Target, Immunity protein 26 from Listeria: MNIDKSKANIDLKKVFKVGSVFQIYLSDINKFAYGFVIKEDGPFNLIAYLNSFTSEALDKEKIHEYINLKKVCMVADSGLTGVLNGEWEKISEVNDRIFSEEEIGQLEYVHARNGGLLRPNEWTYKKIIGDPMSGVMDGETISLKEAKQINNPCGSPGQGWIEGFLTYIAEGKTVVDYLTRII

Starting nanobody, numbered sequentially along the chain: EVQLVESGGGLVQPGGSLRLSCAASGRTSSINVMAWFRQAPGQEREFVAGIQSYDGRTLYADSVRGRFTNSRDNSKNTLYLQMNSLRAEDTAVYYCAAHDGSFRGGEIFAYFMDYWGQGTLVTVSS

This is the structural model for those sequences.
């Protein structure tokens, strides 16, 4: 469903506040996914995405149950184009702060970098703690095995990247598999 | 769907100038970040320059700062890269790329790009 933003007069602060819950349809695999805002930061927000991928939409009670259990597969600083173009639908709101500031400050994020033409099969992985917008120069270098256990990307991805990544996770792949698909 | 088409590459002598263009068409309203990357033989693909629509912020790699300038013609949905004081190490295929996220952390990552052009070759040689 597409919403004409010029006619809807969308106010981002009213749509994107801590606790806003969004439904996402992953058309490549015909599954529903969900995300919720855990921290506001202007037109971009830290969003936690549920570890739930179903062929039919979940009811709100089940979605809120998963949120309260923190059944999350990814946290990302997310662009909001999907909501602005009407493809991501706000379906509910949770009133409680699910992630505390301390918990957000302990989240782990992964960065992957290729060695170029000289070393095309060599990848460097870094772990960043607390802020996906921190410079990767401050990150701890980690092994591939460790990197595959972190599904939170560094940086600020947009709708297309987020939907592609959620599709990868729904198929049992890791964030590192997705990060390394494009060089 | 967005299509990106680069042009303006060519052969130039050291110290010379070139201007690259990247024309965007299609659903361009969904683009917030546009950037130039380059890749030379034996090198990893590297970020060159970027611009972000929602606040106009620009970012340059240290290797090109002061020599290259990004600019945008909103009426033509075209990104330009003015390259001055060219050096042999600037020889590469230059790619335009775009996505609808952000670089508010001060870094632009290739792995977030949803759209890539096919590239335009710049050769800096006597």
């Amino acid at each position: 469903m597409n919403i004409d933003k010029s006619k809807a007069n969308i106010d981002l602060k009213k749509v994107f506040k801590v606790g806003s819950v969004f439904q996402i349809y992953l058309s490549d695999i015909n599954k529903f996914a969900y995300g919720f805002v855990i921290k506001e930061d202007g037109p971009f927000n830290l969003i936690a995405y549920l570890n739930s991928f179903t062929s039919e939409a979940l009811d709100k009670e089940k979605i809120h149950e998963y949120i309260n259990l923190k059944k999350v597969c990814m946290v990302a600083d997310s662009g909001l184009t999907g909501v602005l173009n009407g493809e991501w639908e706000k379906i509910s709101e949770v009133n409680d702060r699910i992630f505390s500031e301390e918990e957000i400050g302990q989240l782990e994020y992964v960065h992957a970098r290729n060695g170029g033409l000289l070393r095309p099969n060599e990848w460097t992985y870094k772990k960043i703690i607390g802020d996906p917008m921190s410079g990767v120069m401050d990150g701890e270098t980690i092994s591939l095995k460790e990197a595959k256990q972190i599904n939170n990307p560094c940086g600020s991805p947009g709708q297309g990247w987020i939907e592609g990544f959620l599709t990868y996770i729904a198929e049992g792949k890791t964030v590192v598999d997705y990060l390394t698909r494009i060089i | 769907e967005v299509q990106l088409v680069e042009s303006g590459g060519g052969l130039v002598q050291p110290g010379g100038s070139l201007r690259l263009s990247c024309a965007a068409s299609g659903r361009t309203s969904s683009i917030n970040v546009m950037a130039w990357f380059r890749q030379a033989p034996g090198q990893e693909r590297e970020f060159v320059a970027g611009i972000q629509s929602y606040d106009g912020r620009t970012l340059y790699a240290d290797s090109v700062r002061g020599r290259f300038t990004n600019s945008r013609d909103n009426s033509k949905n075209t990104l330009y890269l003015q390259m001055n004081s060219l050096r042999a190490e600037d020889t590469a295929v230059y790619y335009c790329a775009a996505h609808d996220g952000s670089f508010r952390g001060g870094e632009i990552f290739a792995y977030f790009m949803d759209y890539w052009g096919q590239g335009t070759l710049v050769t800096v040689s006597s």

All structures and binding outcomes here come from computational predictions of the complex, not from measurements.

What happens when F109Q puts a polar amide in place of an aromatic ring in the binder's CDR3?

Result: Predicted binding is about the same, and the starting design remains the parent. Phe109 lies against target His111, Val136 and Gly155, whereas Gln109 only grazes His111. Binder Glu107 gains a hydrogen bond to that histidine, which may offset the lost packing.

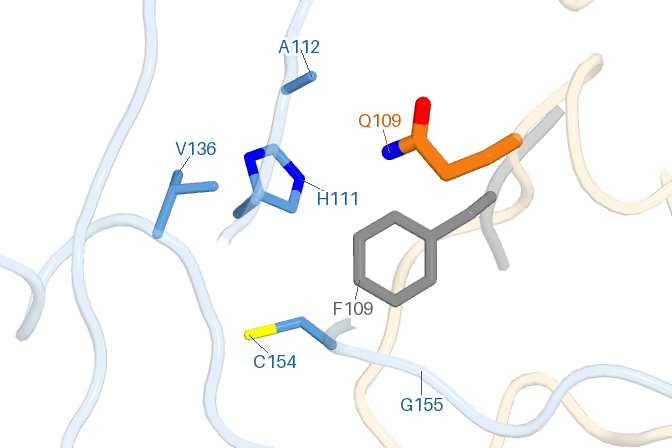
F109Q, with the old side chain in gray, the new one in orange, and target residues including His111, Val136 and Gly155 in blue. Each close-up shows one of several predicted models, with close polar atoms joined by dashes; the description keeps to bonds found in a majority of the models.

How does the binder fare with D100L and E107I, which make two acidic CDR3 residues hydrophobic?

Result: The pair is predicted to weaken binding greatly. In the parent, Asp100 hydrogen-bonds to target Thr81 and the Gln159 backbone, while Glu107 rests on target Val136. The variant cannot be placed reliably on the target, so its contacts are unknown. Leucine may crowd the surface near Thr81, but either replacement could be responsible.

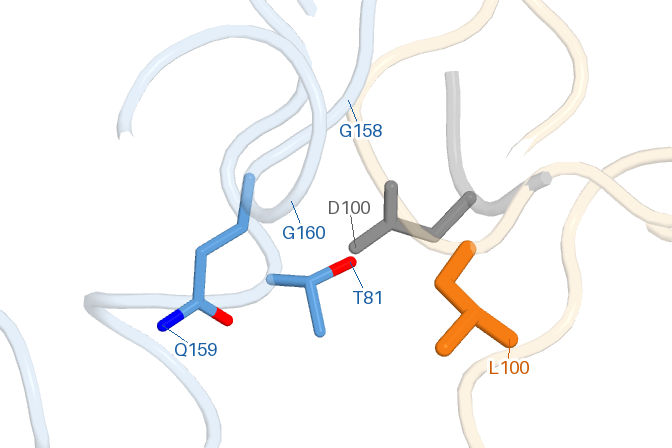
D100L overlaid on the parent's pose, beside target Thr81, Gly158, Gln159 and Gly160.

What follows from Y54K in CDR2 together with F112Q in CDR3?

Result: This variant is a far poorer predicted binder. Tyr54 had packed against target Pro43 and Phe44, and Phe112 against the target loop from Pro153 to Pro157 and against Trp161. No dependable binding arrangement emerges, plausibly because polar side chains are poor partners for these largely nonpolar surfaces.

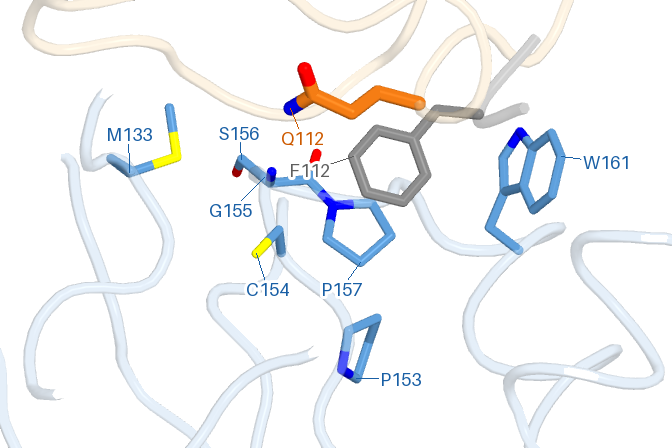
F112Q beside target Met133, Pro153 to Pro157, and Trp161.

What if S30T adds a methyl group in CDR1 while D100G removes a side chain in CDR3?

Result: The pair is predicted to strengthen binding, and this variant becomes the parent. Ser30 brushed target Thr81, and Thr30 also makes light contact with Asn85 and Gln159. Gly100 gives up the aspartate's hydrogen bonds and only skims the target around Thr81 and Gly158. Elsewhere, binder Glu107 gains a salt bridge to target Arg113, and binder Asp114 a hydrogen bond to the target Gly160 backbone. Glycine may let the loop settle more comfortably, although its effect cannot be separated from that of S30T.

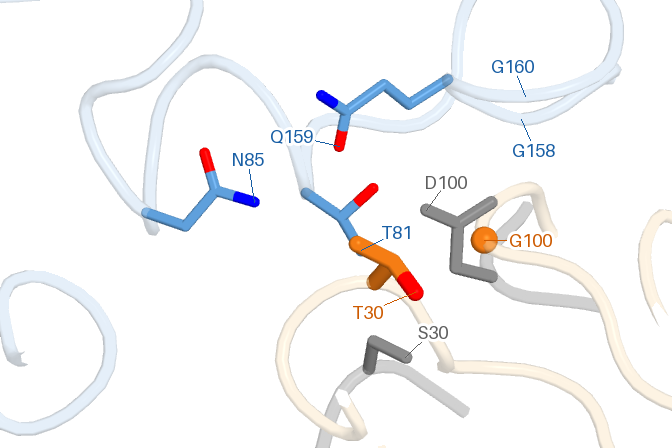
D100G and S30T with target Thr81, Asn85 and Gly158 to Gly160.

What is the effect of adding an acid in CDR1 with I31D and removing one in CDR3 with D114G?

Result: Predicted binding weakens sharply. Ile31 had only slight contact with target Thr81, but Asp114 hydrogen-bonded to the backbone of target Gly160 and Trp161. Glycine has no side chain to make those bonds, which is one possible cause, though the variant's complex is too uncertain to tell.

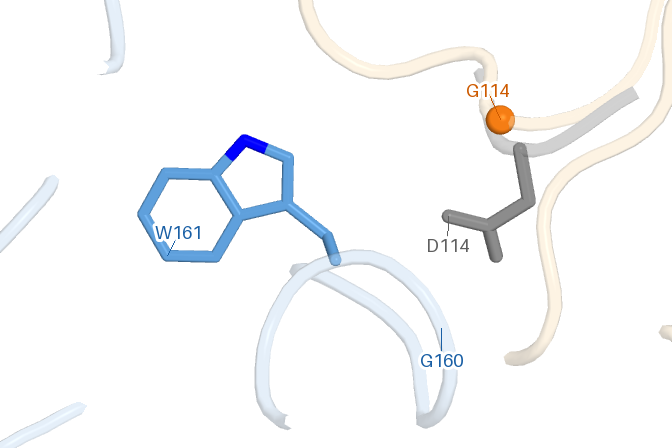
D114G overlaid on the parent's pose, near target Gly160 and Trp161.

How do G100F and D114S, one enlarging and one shrinking a CDR3 residue, affect the complex?

Result: They make a much poorer predicted binder, with no trustworthy placement on the target. Gly100 sits near target Gly79, Leu80, Thr81 and Gly158, where a phenyl ring may not fit. Serine may also be too short to reproduce the hydrogen bonds of binder Asp114.

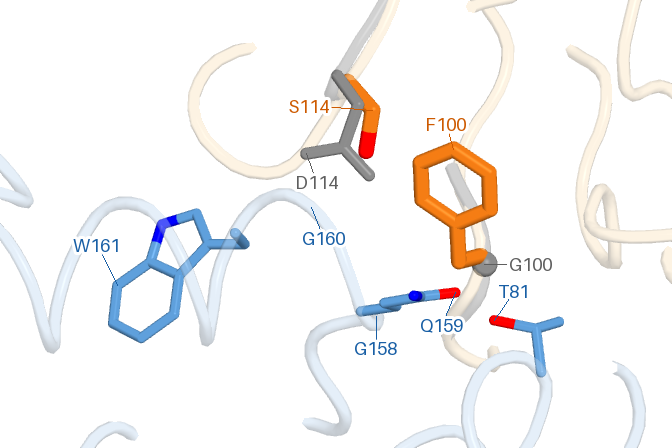
G100F and D114S overlaid on the parent's pose, with target Thr81 and Gly158 to Trp161.

What does the single CDR1 replacement I31H do?

Result: It is predicted to weaken binding greatly. Ile31 just reaches target Thr81, and His31 has no consistent contact with the target. So small a change in contacts does not explain the loss. Isoleucine may instead help support the shape of the binder's own loops.

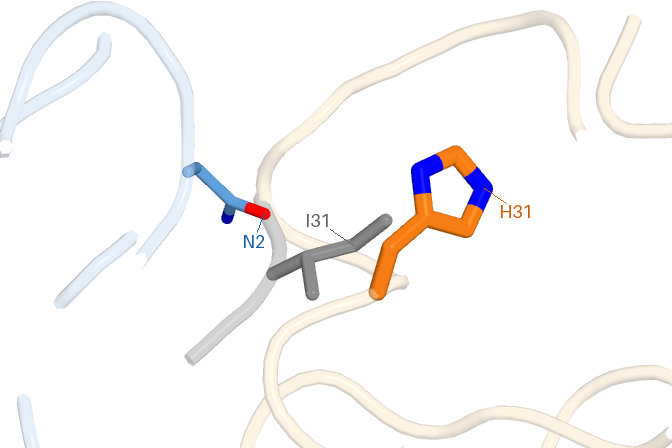
I31H with target Asn2.

What comes of changing two CDR3 neighbours with A110P and Y111M?

Result: The variant is a far poorer predicted binder. Pro110 loses the alanine's faint contact with target Ile183. Met111 retains the tyrosine's packing against target His111 and Leu179 and its backbone hydrogen bond to Trp161, but loses the hydrogen bond to His111. The salt bridge from binder Glu107 to target Arg113 also disappears. Since methionine preserves much of the old contact, proline's restricted backbone is a reasonable suspect.

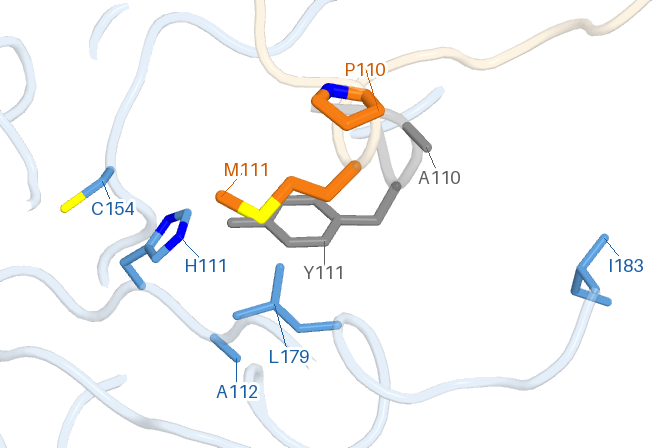
Y111M and A110P among target residues including His111, Leu179 and Ile183.

How does the design respond to T30Y in CDR1 combined with F109N in CDR3?

Result: These replacements are predicted to weaken binding severely. Thr30 lightly touched target Thr81, Asn85 and Gln159, and Phe109 leaned on target His111. The new contacts cannot be read with confidence. Either a bulky ring at the polar patch or the loss of a ring beside His111 could contribute.

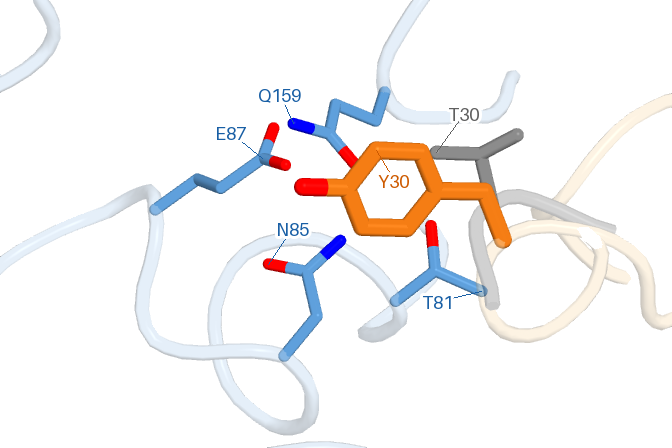
T30Y overlaid on the parent's pose, near target Thr81, Asn85, Glu87 and Gln159.

What happens when T30R places a long, positively charged side chain at that CDR1 position?

Result: The variant is a better predicted binder and becomes the parent. Where threonine made only glancing contacts, Arg30 forms salt bridges with target Glu87 and Glu163 and lies along Gln159. The backbones of binder Ser29 and Gly100 also gain hydrogen bonds to target Asn85 and Thr81, respectively. Because this is a single replacement, the gain can be assigned to arginine, whose reach and charge appear to suit this acidic patch.

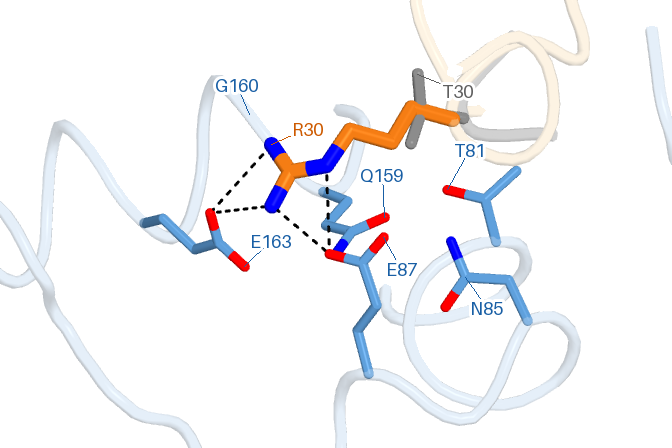
T30R with target residues including Glu87, Gln159 and Glu163.

What do F112L and D114E do, keeping one CDR3 position hydrophobic and the other acidic while changing their size?

Result: Together they are predicted to strengthen binding, and both are carried forward in the new parent. Leu112 covers target Gly155, Pro157 and Trp161 as phenylalanine did, and exchanges Cys154 for Ser156. Glu114 hydrogen-bonds to the backbone of target Gly160, where the parent's aspartate bonded to that of Trp161, and packs against both residues. Binder Phe109 and Tyr111 gain contacts with target Cys154, although Tyr111 loses its hydrogen bond to target His111. The pair may improve the fit of CDR3 as a whole, and neither can be credited alone.

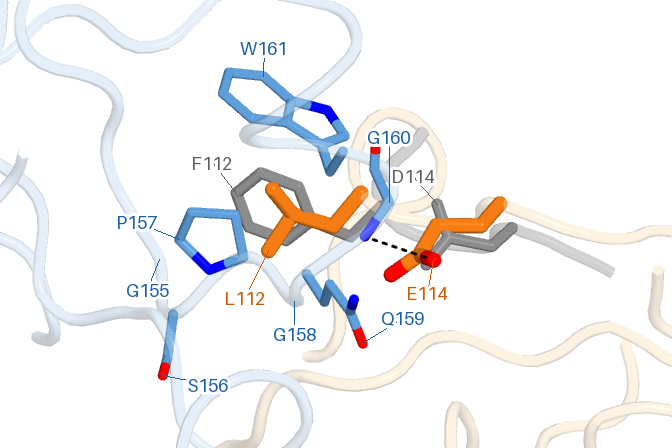
F112L and D114E along the target stretch from Gly155 to Trp161.

What if R27K exchanges one basic residue for another in CDR1 while E114Q turns a CDR3 acid into an amide?

Result: Binding is predicted to be much weaker. Arg27 formed a salt bridge with target Glu87, whereas Lys27 holds no lasting contact. Gln114 still lies against target Gly160 and Trp161, with its hydrogen bond now going to the Trp161 backbone. The lost salt bridge is the most visible explanation, but the missing charge at binder position 114 may matter too.

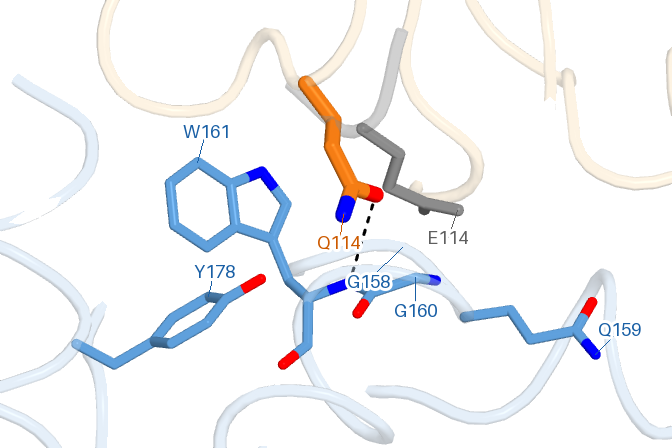
E114Q with target Gly158 to Trp161 and Tyr178.

How does M113E, which adds a negative charge within CDR3, affect binding?

Result: It gives a far poorer predicted binder. Met113 makes only marginal contact with target Arg181, yet with glutamate the binder has no reliable position on the target. The contacts do not account for this. Methionine may help hold CDR3 in shape through packing within the nanobody.

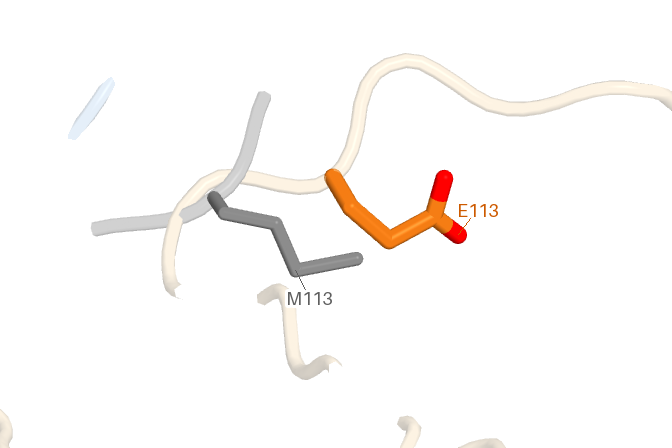
M113E, with no target residue near enough to be drawn.

What follows when Y111V shortens one CDR3 side chain and M113W enlarges another?

Result: The pair is predicted to weaken binding. Binder Tyr111 packed against target His111, Ala112 and Leu179 and made hydrogen bonds with Cys154 and Trp161. Val111 keeps only light contacts, and Trp113 merely brushes target Trp161. Binder Phe109 also loses its packing against target Cys154 and Gly155. Valine is probably too short to fill the tyrosine's place, though tryptophan may share the blame.

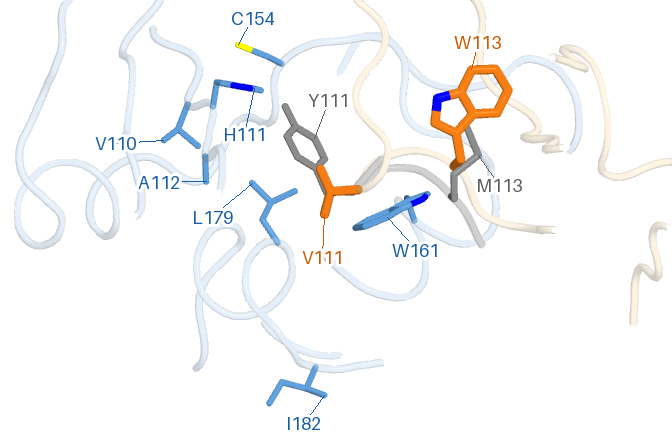
Y111V and M113W with target residues including His111, Ala112, Trp161 and Leu179.

What happens when Y111M is paired with F109Y, which adds a hydroxyl to a CDR3 ring?

Result: Predicted binding is essentially unchanged, and the parent is retained. Tyr109 keeps the phenylalanine's contacts and adds target Val136 and a hydrogen bond to the Ser134 backbone. Met111 loses the hydrogen bond to target Cys154 but packs against it, along with His111, Pro153 and Leu179. Methionine thus seems acceptable here, which points toward proline as the problem in the earlier A110P and Y111M variant, although the parents differ and Tyr109 may compensate.

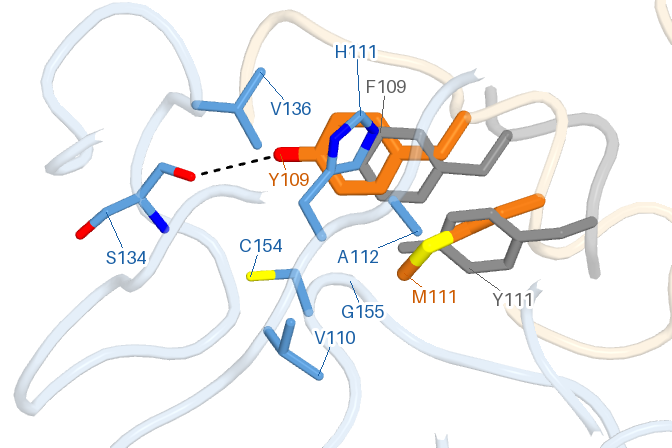
Y111M and F109Y with target residues including His111, Ser134, Val136 and Cys154.

How does the binder fare when G101L adds bulk to CDR3 and L112V trims it?

Result: This variant is predicted to bind far more weakly, and its placement is uncertain. Gly101 lies close to target Leu80 and Ser156 to Gly158, where there may be little room for leucine. Valine might also fall short of target Pro157 and Trp161, which Leu112 reaches.

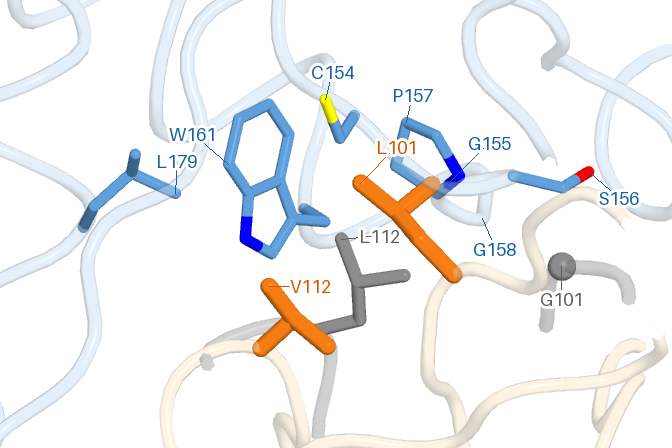
L112V and G101L overlaid on the parent's pose, with target Cys154 to Gly158, Trp161 and Leu179.

What does S29F do by introducing an aromatic ring in CDR1?

Result: The variant is about as good a predicted binder as the parent, which stays in place. Ser29 grazed target Thr81, Asn85 and Glu87, while Phe29 packs against Met1, Asn85 and Glu87. However, binder Tyr54 loses its contact with target Leu12, and binder Gly100 its hydrogen bond to Thr81. The gains and losses may cancel.

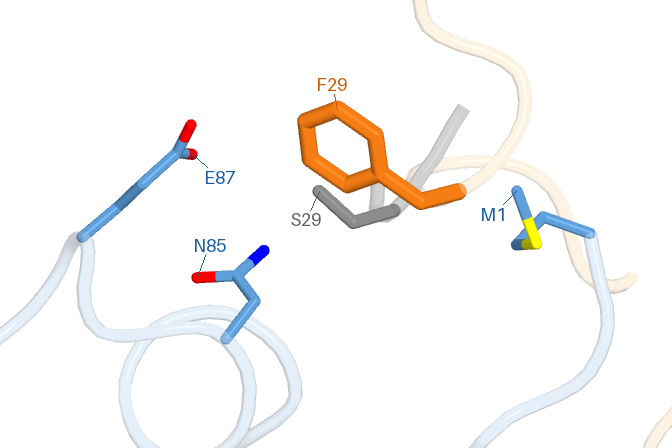
S29F beside target Met1, Asn85 and Glu87.

What is the effect of R104W and E114L, which replace two charged CDR3 residues with hydrophobic ones?

Result: They are predicted to weaken binding greatly. Arg104 formed a salt bridge with target Asp41 while resting against Phe44 and Met133, and Glu114 hydrogen-bonded to the target Gly160 backbone. No convincing complex is obtained, perhaps because neither new side chain can reproduce those polar interactions.

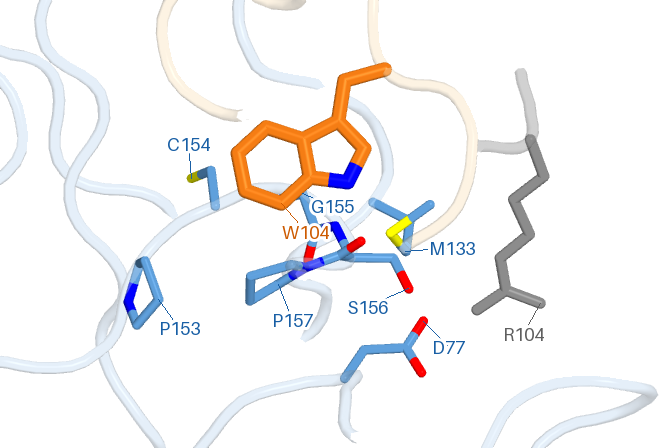
R104W overlaid on the parent's pose, with target Asp77, Met133 and Pro153 to Pro157.

The best design overall carries S30R, D100G, F112L and D114E relative to the start. It is a far better predicted binder than the starting nanobody, and its interface is modelled with confidence.

Its sequence is: EVQLVESGGGLVQPGGSLRLSCAASGRTSRINVMAWFRQAPGQEREFVAGIQSYDGRTLYADSVRGRFTNSRDNSKNTLYLQMNSLRAEDTAVYYCAAHGGSFRGGEIFAYLMEYWGQGTLVTVSS

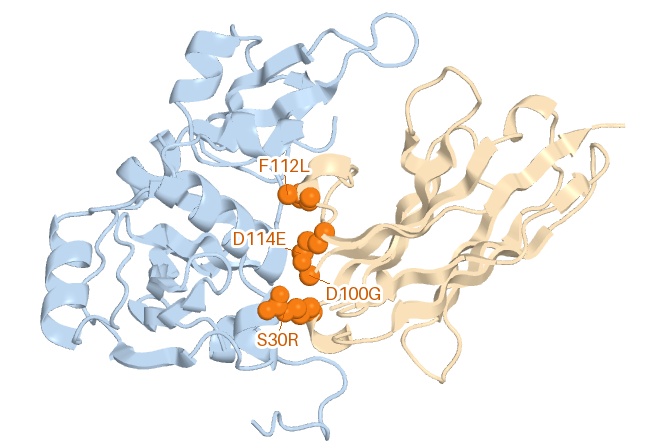
The whole final complex, with the target in pale blue, the binder in pale orange and the side chains that differ from the start as orange spheres.

The predictions favor a binder that lays CDR3 along the target stretch from Cys154 to Trp161 and brings positive charge from CDR1 to target Glu87 and Glu163. Arginine at binder position 30 has the clearest support, since it helps as a single replacement. Arg27 also pairs with target Glu87, a contact that lysine does not keep in the variant tested.

In CDR3, the favored combination has glycine at positions 100 and 101, Arg104 against target Asp41, Phe44 and Met133, leucine at 112 over target Pro157 and Trp161, and glutamate at 114 to hydrogen-bond with the target backbone. Binder position 111 suits a long side chain, tyrosine or apparently methionine, that reaches target His111 and Leu179. Position 109 packs well as an aromatic residue but tolerates glutamine in the starting design, and position 29 accepts serine or phenylalanine.

The predictions argue most directly against histidine at binder position 31 and glutamate at 113, even though the original Ile31 and Met113 scarcely meet the target. They also disfavor variants with bulk at 100 or 101, proline at 110, valine at 111, a polar or shorter residue at 112, or no acid at 114. These last cautions are less certain, because each comes from replacements made in pairs.